The target was an AIM24 family protein from Actinomycetes, possibly a single domain of it, and the binder was an 85-residue minibinder.

Target sequence: MRFLVRADRDMTVVFEPTAEEVSLKPGETLTVEWFAEKTDGMVSLEEGDLVVSAPSGGYSRVWGSDGAEIYVGPDSGDDAR

Starting binder sequence: SNFKLIGRRAKMYSDDTVKIWLFILLEDGKIVKVEADVTKKGDELDIDVKPLNANYPMYEEIEVSDDVITFIKNAVTSIANAEFQ

Predicted starting complex, target first:
Amino acid sequence: MRFLVRADRDMTVVFEPTAEEVSLKPGETLTVEWFAEKTDGMVSLEEGDLVVSAPSGGYSRVWGSDGAEIYVGPDSGDDAR
Amino acid sequence: SNFKLIGRRAKMYSDDTVKIWLFILLEDGKIVKVEADVTKKGDELDIDVKPLNANYPMYEEIEVSDDVITFIKNAVTSIANAEFQ
């Protein structure tokens, strides 16, 4: 599953269960892809932050608007390459 | 130990307050999400810990073993002390 996160303000996106954070400025986007066999992933608001929780046993990979991959855990970013 | 800290996050709300999240992988493959609210009171810490979920990513308050509680409190104390420096 793949989706975009778009900020209309300064905001923090938190990726669970790794607890990695990505800060966005207004107008910035993230492309998020879930790699999982299960479909129990979740998007929620916690303490003013957008929380993206990968499906059980799965993980997230994330790219910025420039197409560069962003580290959000050991299965992503430079470690994933 | 049969616990693994797989994620940690801290958010400072003031010079004296921090909220800490932990994600702990248990031996049976379950993930416990922990919320901790910490207030610095002089040289001491006031720590409120809530283990939330044995069935990640769904959030329910749960009971955990004394060993897991000890692991949580040690991690929260260490993280909070680092944030308050």

The site spanned the target's strand residues Val14, Glu16, Ala19, Glu21, Met42, Glu46, Asp49 and Ser53, and its loop residues Pro17, Thr18, Asp40, Glu47, Ala54 and Ser56. The binder faced it with three strands and a loop. All structures and binding effects here were computed, and none has been tested by experiment. Each step changed the reference, meaning the best design so far, and was compared with it.

## Step 1: R9Y

Arg9, on the binder's first strand, lay against the target's Val14 and Glu21 and formed salt bridges with Glu21 and Asp49. With tyrosine there, predicted affinity was much lower. The ring touched Val14 and Ala19 and hydrogen-bonded to Glu16, but these neutral contacts probably could not replace the charge pairing.

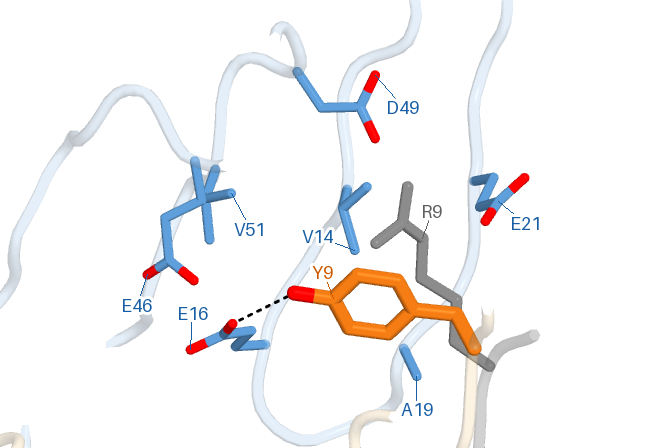
R9Y near target Val14, Glu16, Ala19, Glu21 and Asp49, with the old side chain gray, the new one orange and target residues blue. Here and below, any dashes link polar atoms that lie close in one sampled model; some don't hold up in repeat predictions, and the text doesn't count them.

## Step 2: F23I

On the binder's second strand, Phe23 rested on the target's Glu16, Pro17 and Ala19. The isoleucine variant was expected to be a far weaker binder, and it had no reliable modeled placement on the target. A short, branched side chain may cover this patch less well than a flat ring.

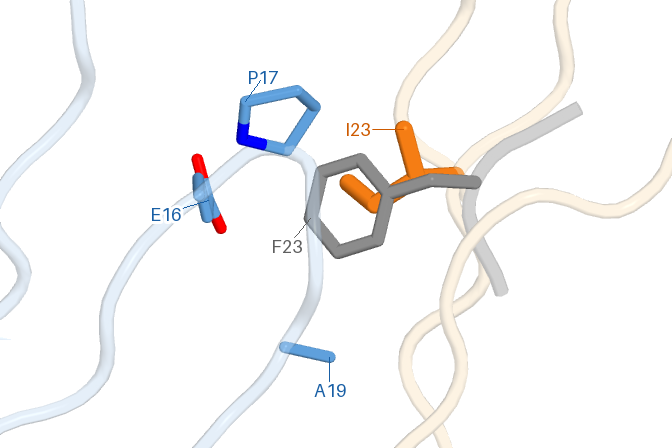
F23I beside target Glu16, Pro17 and Ala19.

## Step 3: R9K

Lysine kept the charge of binder Arg9, which paired with target Glu21 and Asp49 and touched Val14. Predicted affinity fell sharply. Lys9 retained the salt bridges but left Val14, and the binder's Lys11, Lys19 and Tyr59 also lost contacts. Arginine's reach and broad guanidinium group seemed to matter beyond its charge.

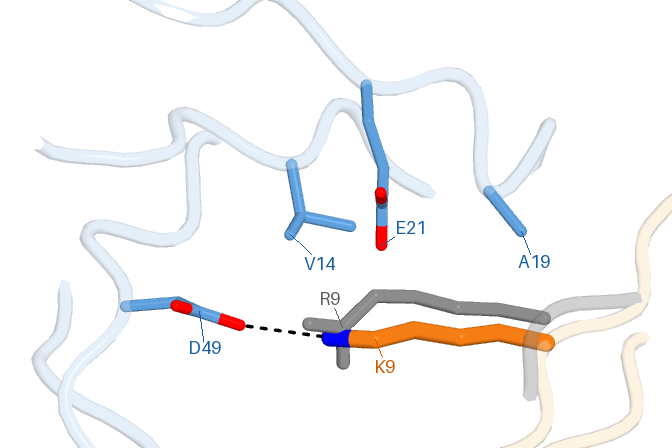
R9K with target Val14, Ala19, Glu21 and Asp49.

## Step 4: E35K

Glu35, on the binder's third strand, sat close to the target's similarly charged Glu46. The lysine variant was expected to be a stronger binder and became the reference. Lys35 formed a salt bridge with Glu46. Turning repulsion into attraction apparently outweighed the loss of hydrogen bonds from binder Tyr56 to target Ser56 and from binder Tyr59 to Glu46.

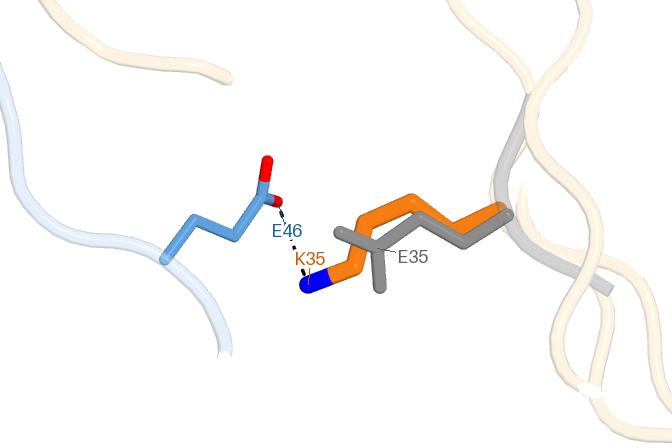
E35K next to target Glu46.

## Step 5: F23H + Y59S

Binder Phe23 covered target Glu16, Pro17 and Ala19, while Tyr59, in the binder's loop, hydrogen-bonded to Glu16 and Ser53 and touched Met42. Together the changes gave much lower predicted affinity. His23 stayed on Glu16 and Pro17 and bonded to the Pro17 backbone but lost Ala19, and Ser59 made no lasting contact. A smaller, more polar ring may have suited the patch poorly, though neither change was tested alone.

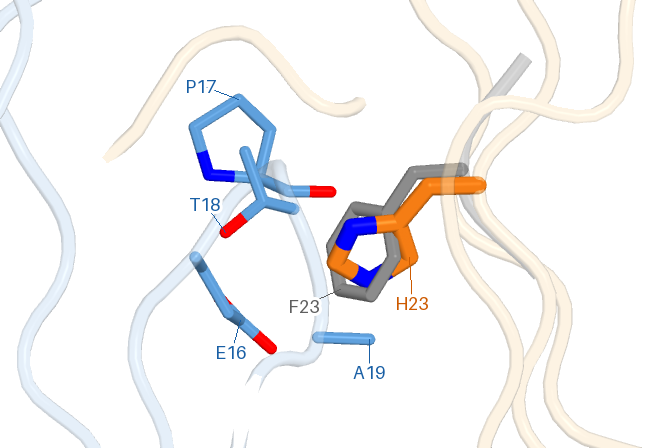
F23H against target Glu16, Pro17, Thr18 and Ala19.

## Step 6: K33Y

Lys33, on the binder's third strand, leaned on target Glu16 and formed salt bridges with it and Glu46. Tyrosine was expected to make a much weaker binder. The modeled binding position became uncertain, plausibly because a bulky neutral ring could not balance the neighboring carboxylates.

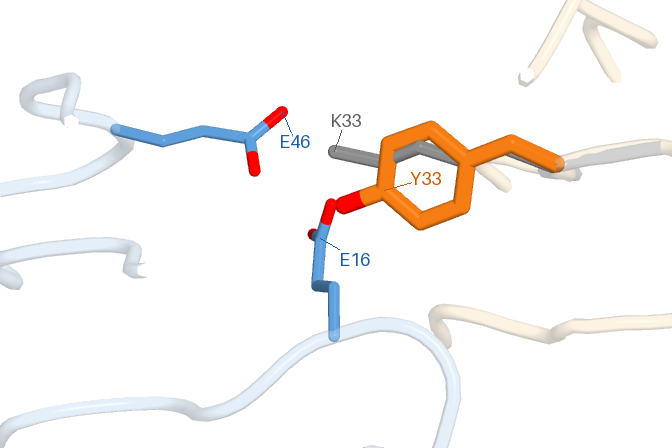
K33Y overlaid on the reference pose, with target Glu16 and Glu46.

## Step 7: K33R

Arginine replaced the same binder lysine between target Glu16 and Glu46. Predicted affinity was higher, and this design, carrying E35K + K33R, became the reference. Arg33 kept the salt bridges, though not the close packing on Glu16. Binder Lys35 gained a salt bridge to Glu47, while Tyr59 lost its bond to Ser53. The wider guanidinium group may have shared its charge between the acids more effectively.

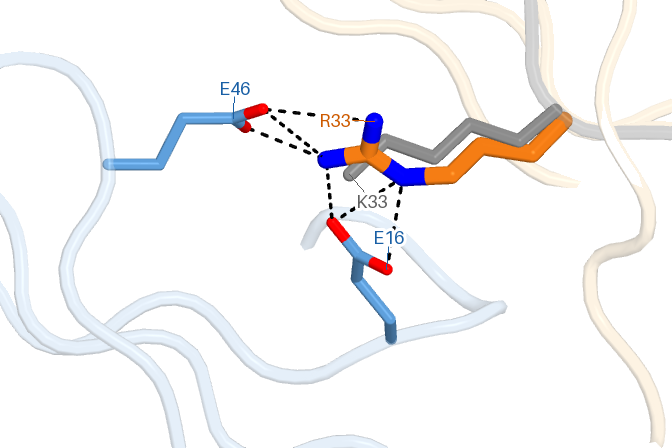
K33R with target Glu16 and Glu46.

## Step 8: L5E + Y59G

Leu5, on the binder's first strand, had no consistent target contact, and binder Tyr59 hydrogen-bonded to Glu16 and touched Met42. The double variant was expected to be a stronger binder, so both changes entered the reference.

Neither new residue engaged the target steadily. Instead, binder Tyr56 left Asp40 to lie against Glu16 and bond to its backbone, and binder Lys19 gained a salt bridge to Glu47. The binder's Asn55 and Met58 lost contact with target Ser56 and Met42, respectively. Glycine may have let the loop settle differently, but the gain could not be assigned to either change.

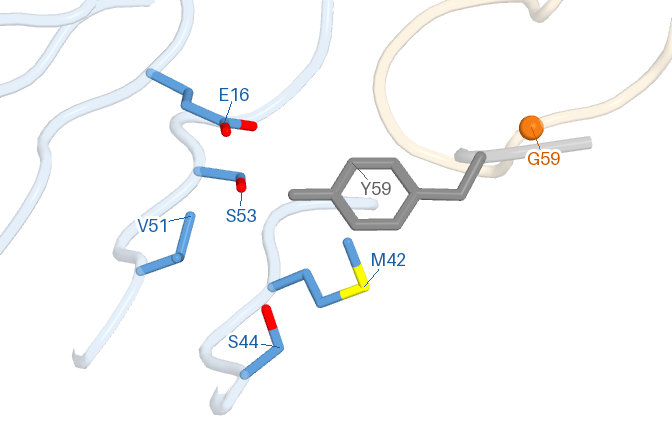
Y59G near target Glu16, Met42 and Ser53.

## Step 9: R9K + K11R

This step swapped two basic residues on the binder's first strand. Arg9 touched target Val14 and paired with Glu21 and Asp49, while Lys11 paired with Asp49 and hydrogen-bonded to the Glu47 backbone. Predicted affinity was far lower. Arg11 preserved the lysine's contacts, but Lys9 lost Glu21, binder Lys19 lost its salt bridge, and binder Trp21 left Glu46. Given step 3, R9K could have been enough to cause the drop.

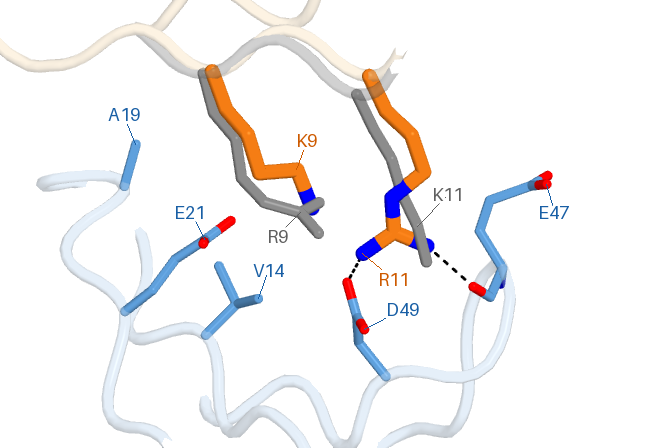
R9K + K11R with target Val14, Glu21, Glu47 and Asp49.

## Step 10: Y13F + F23P

Tyr13, on the binder's first strand, lay against target Glu47 and hydrogen-bonded to it, and binder Phe23 sat over Glu16, Pro17 and Ala19. The result was expected to be a far weaker binder, with no dependable binding arrangement. Phenylalanine lacked the bonding hydroxyl, and proline both removed a ring face and tends to disrupt strands. Either could have contributed.

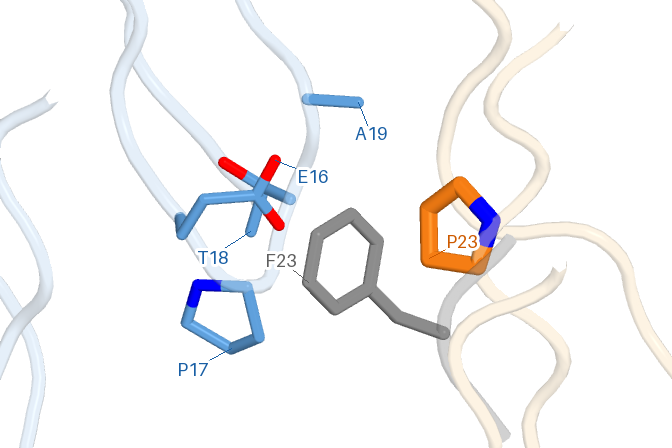
F23P beside target Glu16, Pro17, Thr18 and Ala19.

## Step 11: K35Y

Binder Lys35 held a salt bridge with target Glu46. Changing it to tyrosine lowered predicted affinity greatly. Tyr35 only grazed Glu47, binder Lys19 lost its salt bridge, and binder Trp21 no longer lay against Glu46. New hydrogen bonds from binder Tyr56 to target Ser53 and Ser56 did not compensate. Position 35 seemed to need a positive charge, beyond merely shedding its original negative one.

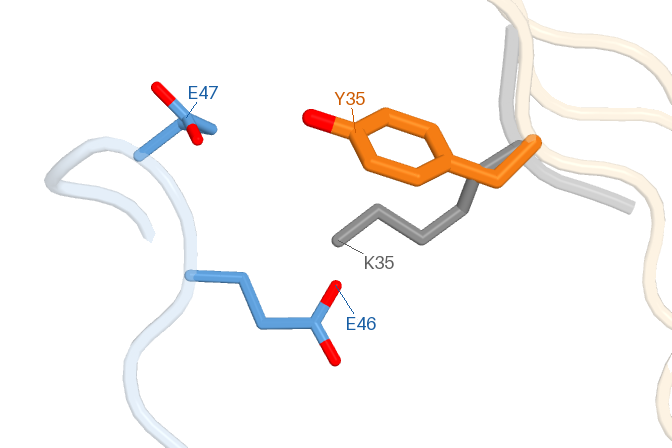
K35Y near target Glu46 and Glu47.

## Step 12: Y13A + K35L

The binder's Tyr13 bonded to and rested on target Glu47, and its Lys35 paired with Glu46. With both replaced, the design was expected to be a much weaker binder. Neither Ala13 nor Leu35 kept a stable contact, and binder Trp21 came away from Glu46. The nonpolar replacements probably left these acids short of partners, although their separate effects were unknown.

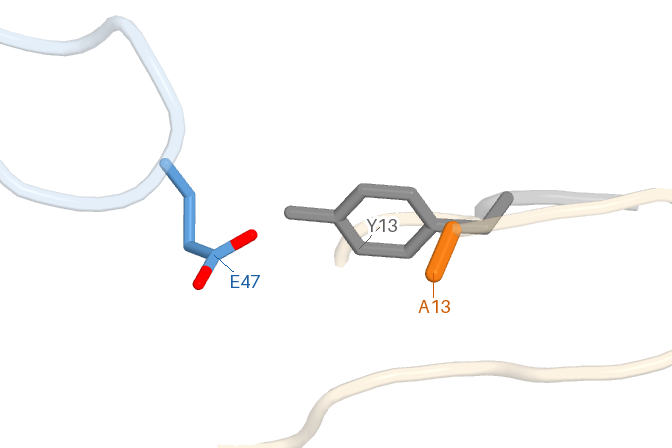
Y13A next to target Glu47.

## Step 13: K19R

On the binder's second strand, Lys19 lay along target Glu47 and formed a salt bridge with it. Predicted affinity was lower with arginine. The salt bridge survived, but neither Arg19 nor nearby binder Trp21 fitted closely against Glu47. The larger head group may have crowded a spot that lysine filled neatly.

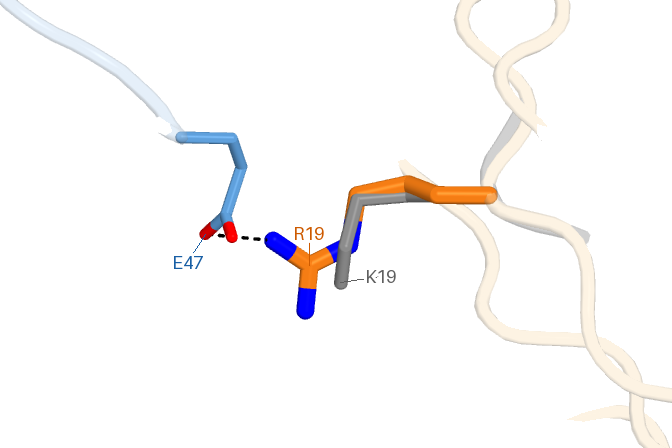
K19R with target Glu47.

## Step 14: R8F + R9I

Arg8, on the binder's first strand, only brushed target Thr18 and Ala19, whereas Arg9 touched Val14 and paired with Glu21 and Asp49. The hydrophobic pair was expected to give a far weaker binder, and the model found no convincing placement. Losing Arg9 was a likely cause, in line with the earlier changes there, but the effect of R8F remained unresolved.

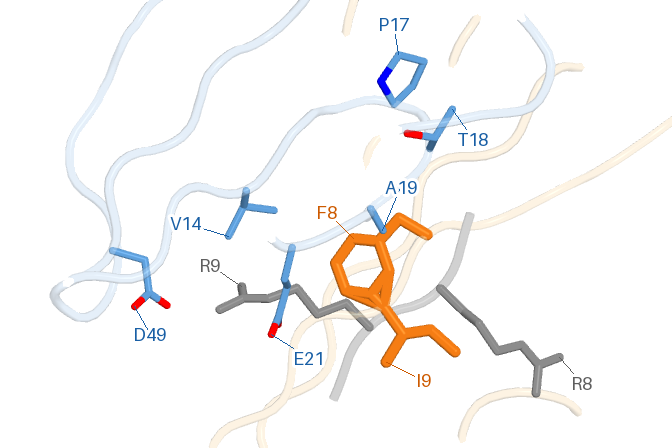
R8F + R9I overlaid on the reference pose, with target Val14, Thr18, Ala19, Glu21 and Asp49.

## Step 15: K11I + M58V

Binder Lys11 linked target Asp49 and the Glu47 backbone, while Met58, in the binder's loop, made only slight contact with Asp40. Predicted affinity dropped steeply. Ile11 scarcely reached Asp49, Val58 had no persistent contact, and binder Trp21 lost its hydrogen bond to Glu46. The missing lysine was the likelier explanation, though the pair could not establish that.

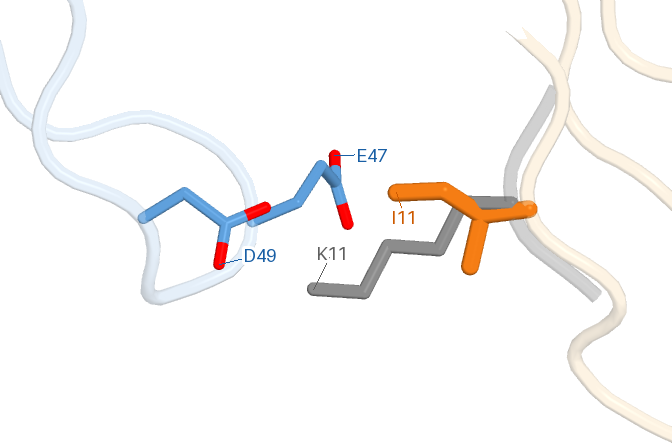
K11I near target Glu47 and Asp49.

## Step 16: K19E

This change reversed the charge of binder Lys19, the salt-bridge partner of target Glu47. The variant was expected to be a much weaker binder, and its position on the target could not be modeled with confidence. Repulsion from Glu47 was the probable reason, the converse of step 4.

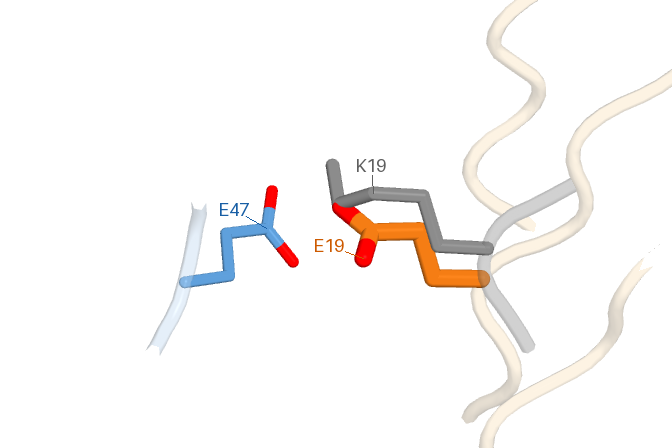
K19E beside target Glu47.

## Step 17: F23M + P57I

Binder Phe23 covered target Glu16, Pro17 and Ala19, and Pro57, in the binder's loop, rested on Asp40. Predicted affinity was much lower, and no trustworthy pose emerged. Flexible methionine may have been a poor substitute for the ring, and removing proline may have loosened the loop, but the two effects could not be separated.

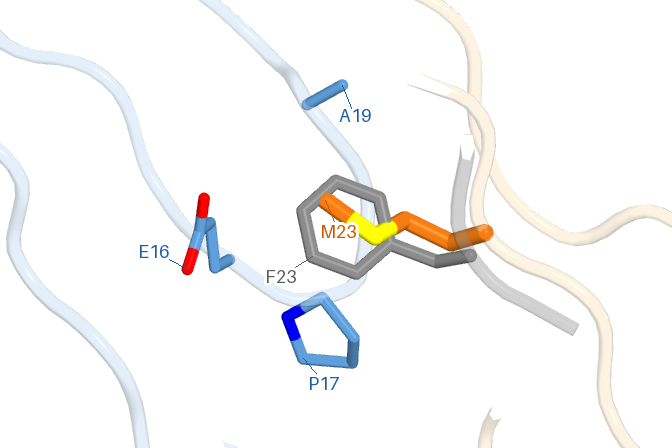
F23M with target Glu16, Pro17 and Ala19.

## Step 18: G7S

Gly7, on the binder's first strand, lightly touched target Pro17, Thr18 and Ala19. Serine was expected to make a far weaker binder. It hydrogen-bonded to the Pro17 backbone and pressed on Thr18 and Ala19, and binder Asn55 gained contacts with target Ala54 and Ser56. However, binder Ile6 left Pro17, Lys19 lost its salt bridge and Trp21 lost its bond to Glu46. Even a small side chain here may have pushed the binder out of register.

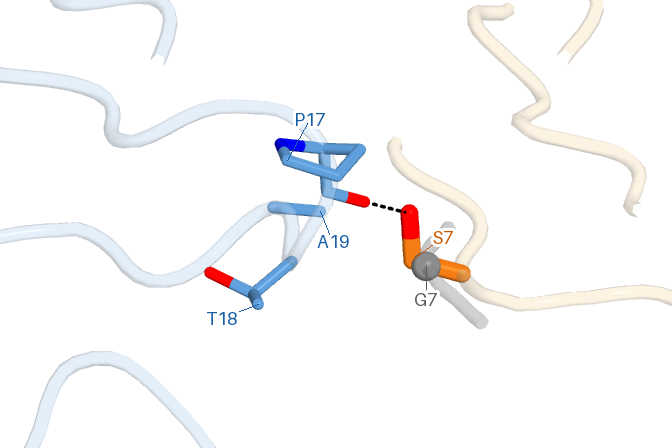
G7S against target Pro17, Thr18 and Ala19.

## Step 19: K11H

Histidine replaced binder Lys11, which paired with target Asp49 and bonded to the Glu47 backbone. Predicted affinity was far lower. His11 made no sustained contact, and binder Trp21 no longer rested on Glu46. Shorter and mostly uncharged, histidine probably lacked both the reach and the charge this position needed.

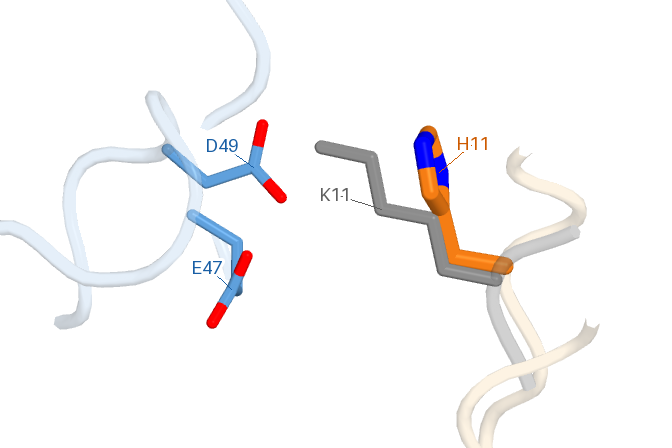
K11H near target Glu47 and Asp49.

## The final design

The best design came from step 8 and carried L5E + K33R + E35K + Y59G. It was expected to be a much stronger binder than the starting design, and its interface was modeled with confidence.

Final binder sequence: SNFKEIGRRAKMYSDDTVKIWLFILLEDGKIVRVKADVTKKGDELDIDVKPLNANYPMGEEIEVSDDVITFIKNAVTSIANAEFQ

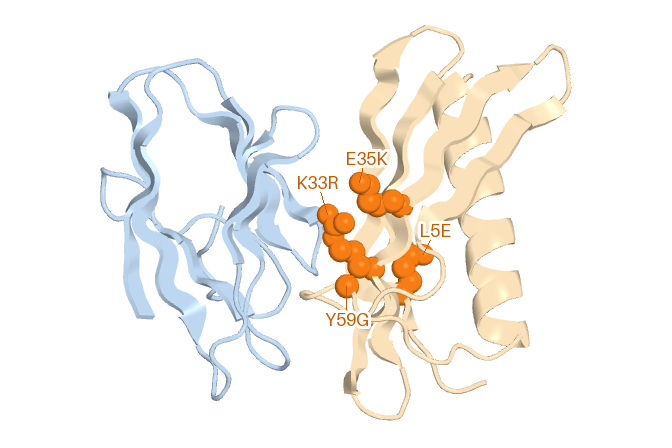
The whole final complex, with the target pale blue, the binder pale orange and the side chains that differ from the start as orange spheres.

## What this target wants

The predictions favored positive binder side chains matched to the target's acids: Arg9 for Glu21 and Asp49, Lys11 for Asp49 and the Glu47 backbone, Lys19 for Glu47, Arg33 for Glu16 and Glu46, and Lys35 for Glu46. Shape counted as well as charge, with arginine preferred at 9 and 33 and lysine at 19.

Around the target's Pro17, the models favored the binder's flat, nonpolar Phe23, supported by Ile6 and Ile31, and no side chain at Gly7. Binder Tyr13 and Trp21 supplied hydrogen-bonding rings at Glu47 and Glu46, and in the binder's loop Tyr56 reached Glu16, Pro17, Ser53 and Ala54 while Pro57 met Asp40. Apart from Phe23 and Gly7, these residues were never changed alone, so their roles rested mainly on modeled contacts. Binder Tyr59 was dispensable, at least when replaced by glycine alongside L5E.

The predictions argued against acidic binder residues facing Glu46 or Glu47, neutral replacements for the salt-bridging residues, loss of the Phe23 ring, and added bulk at position 7, even when it brought a new hydrogen bond.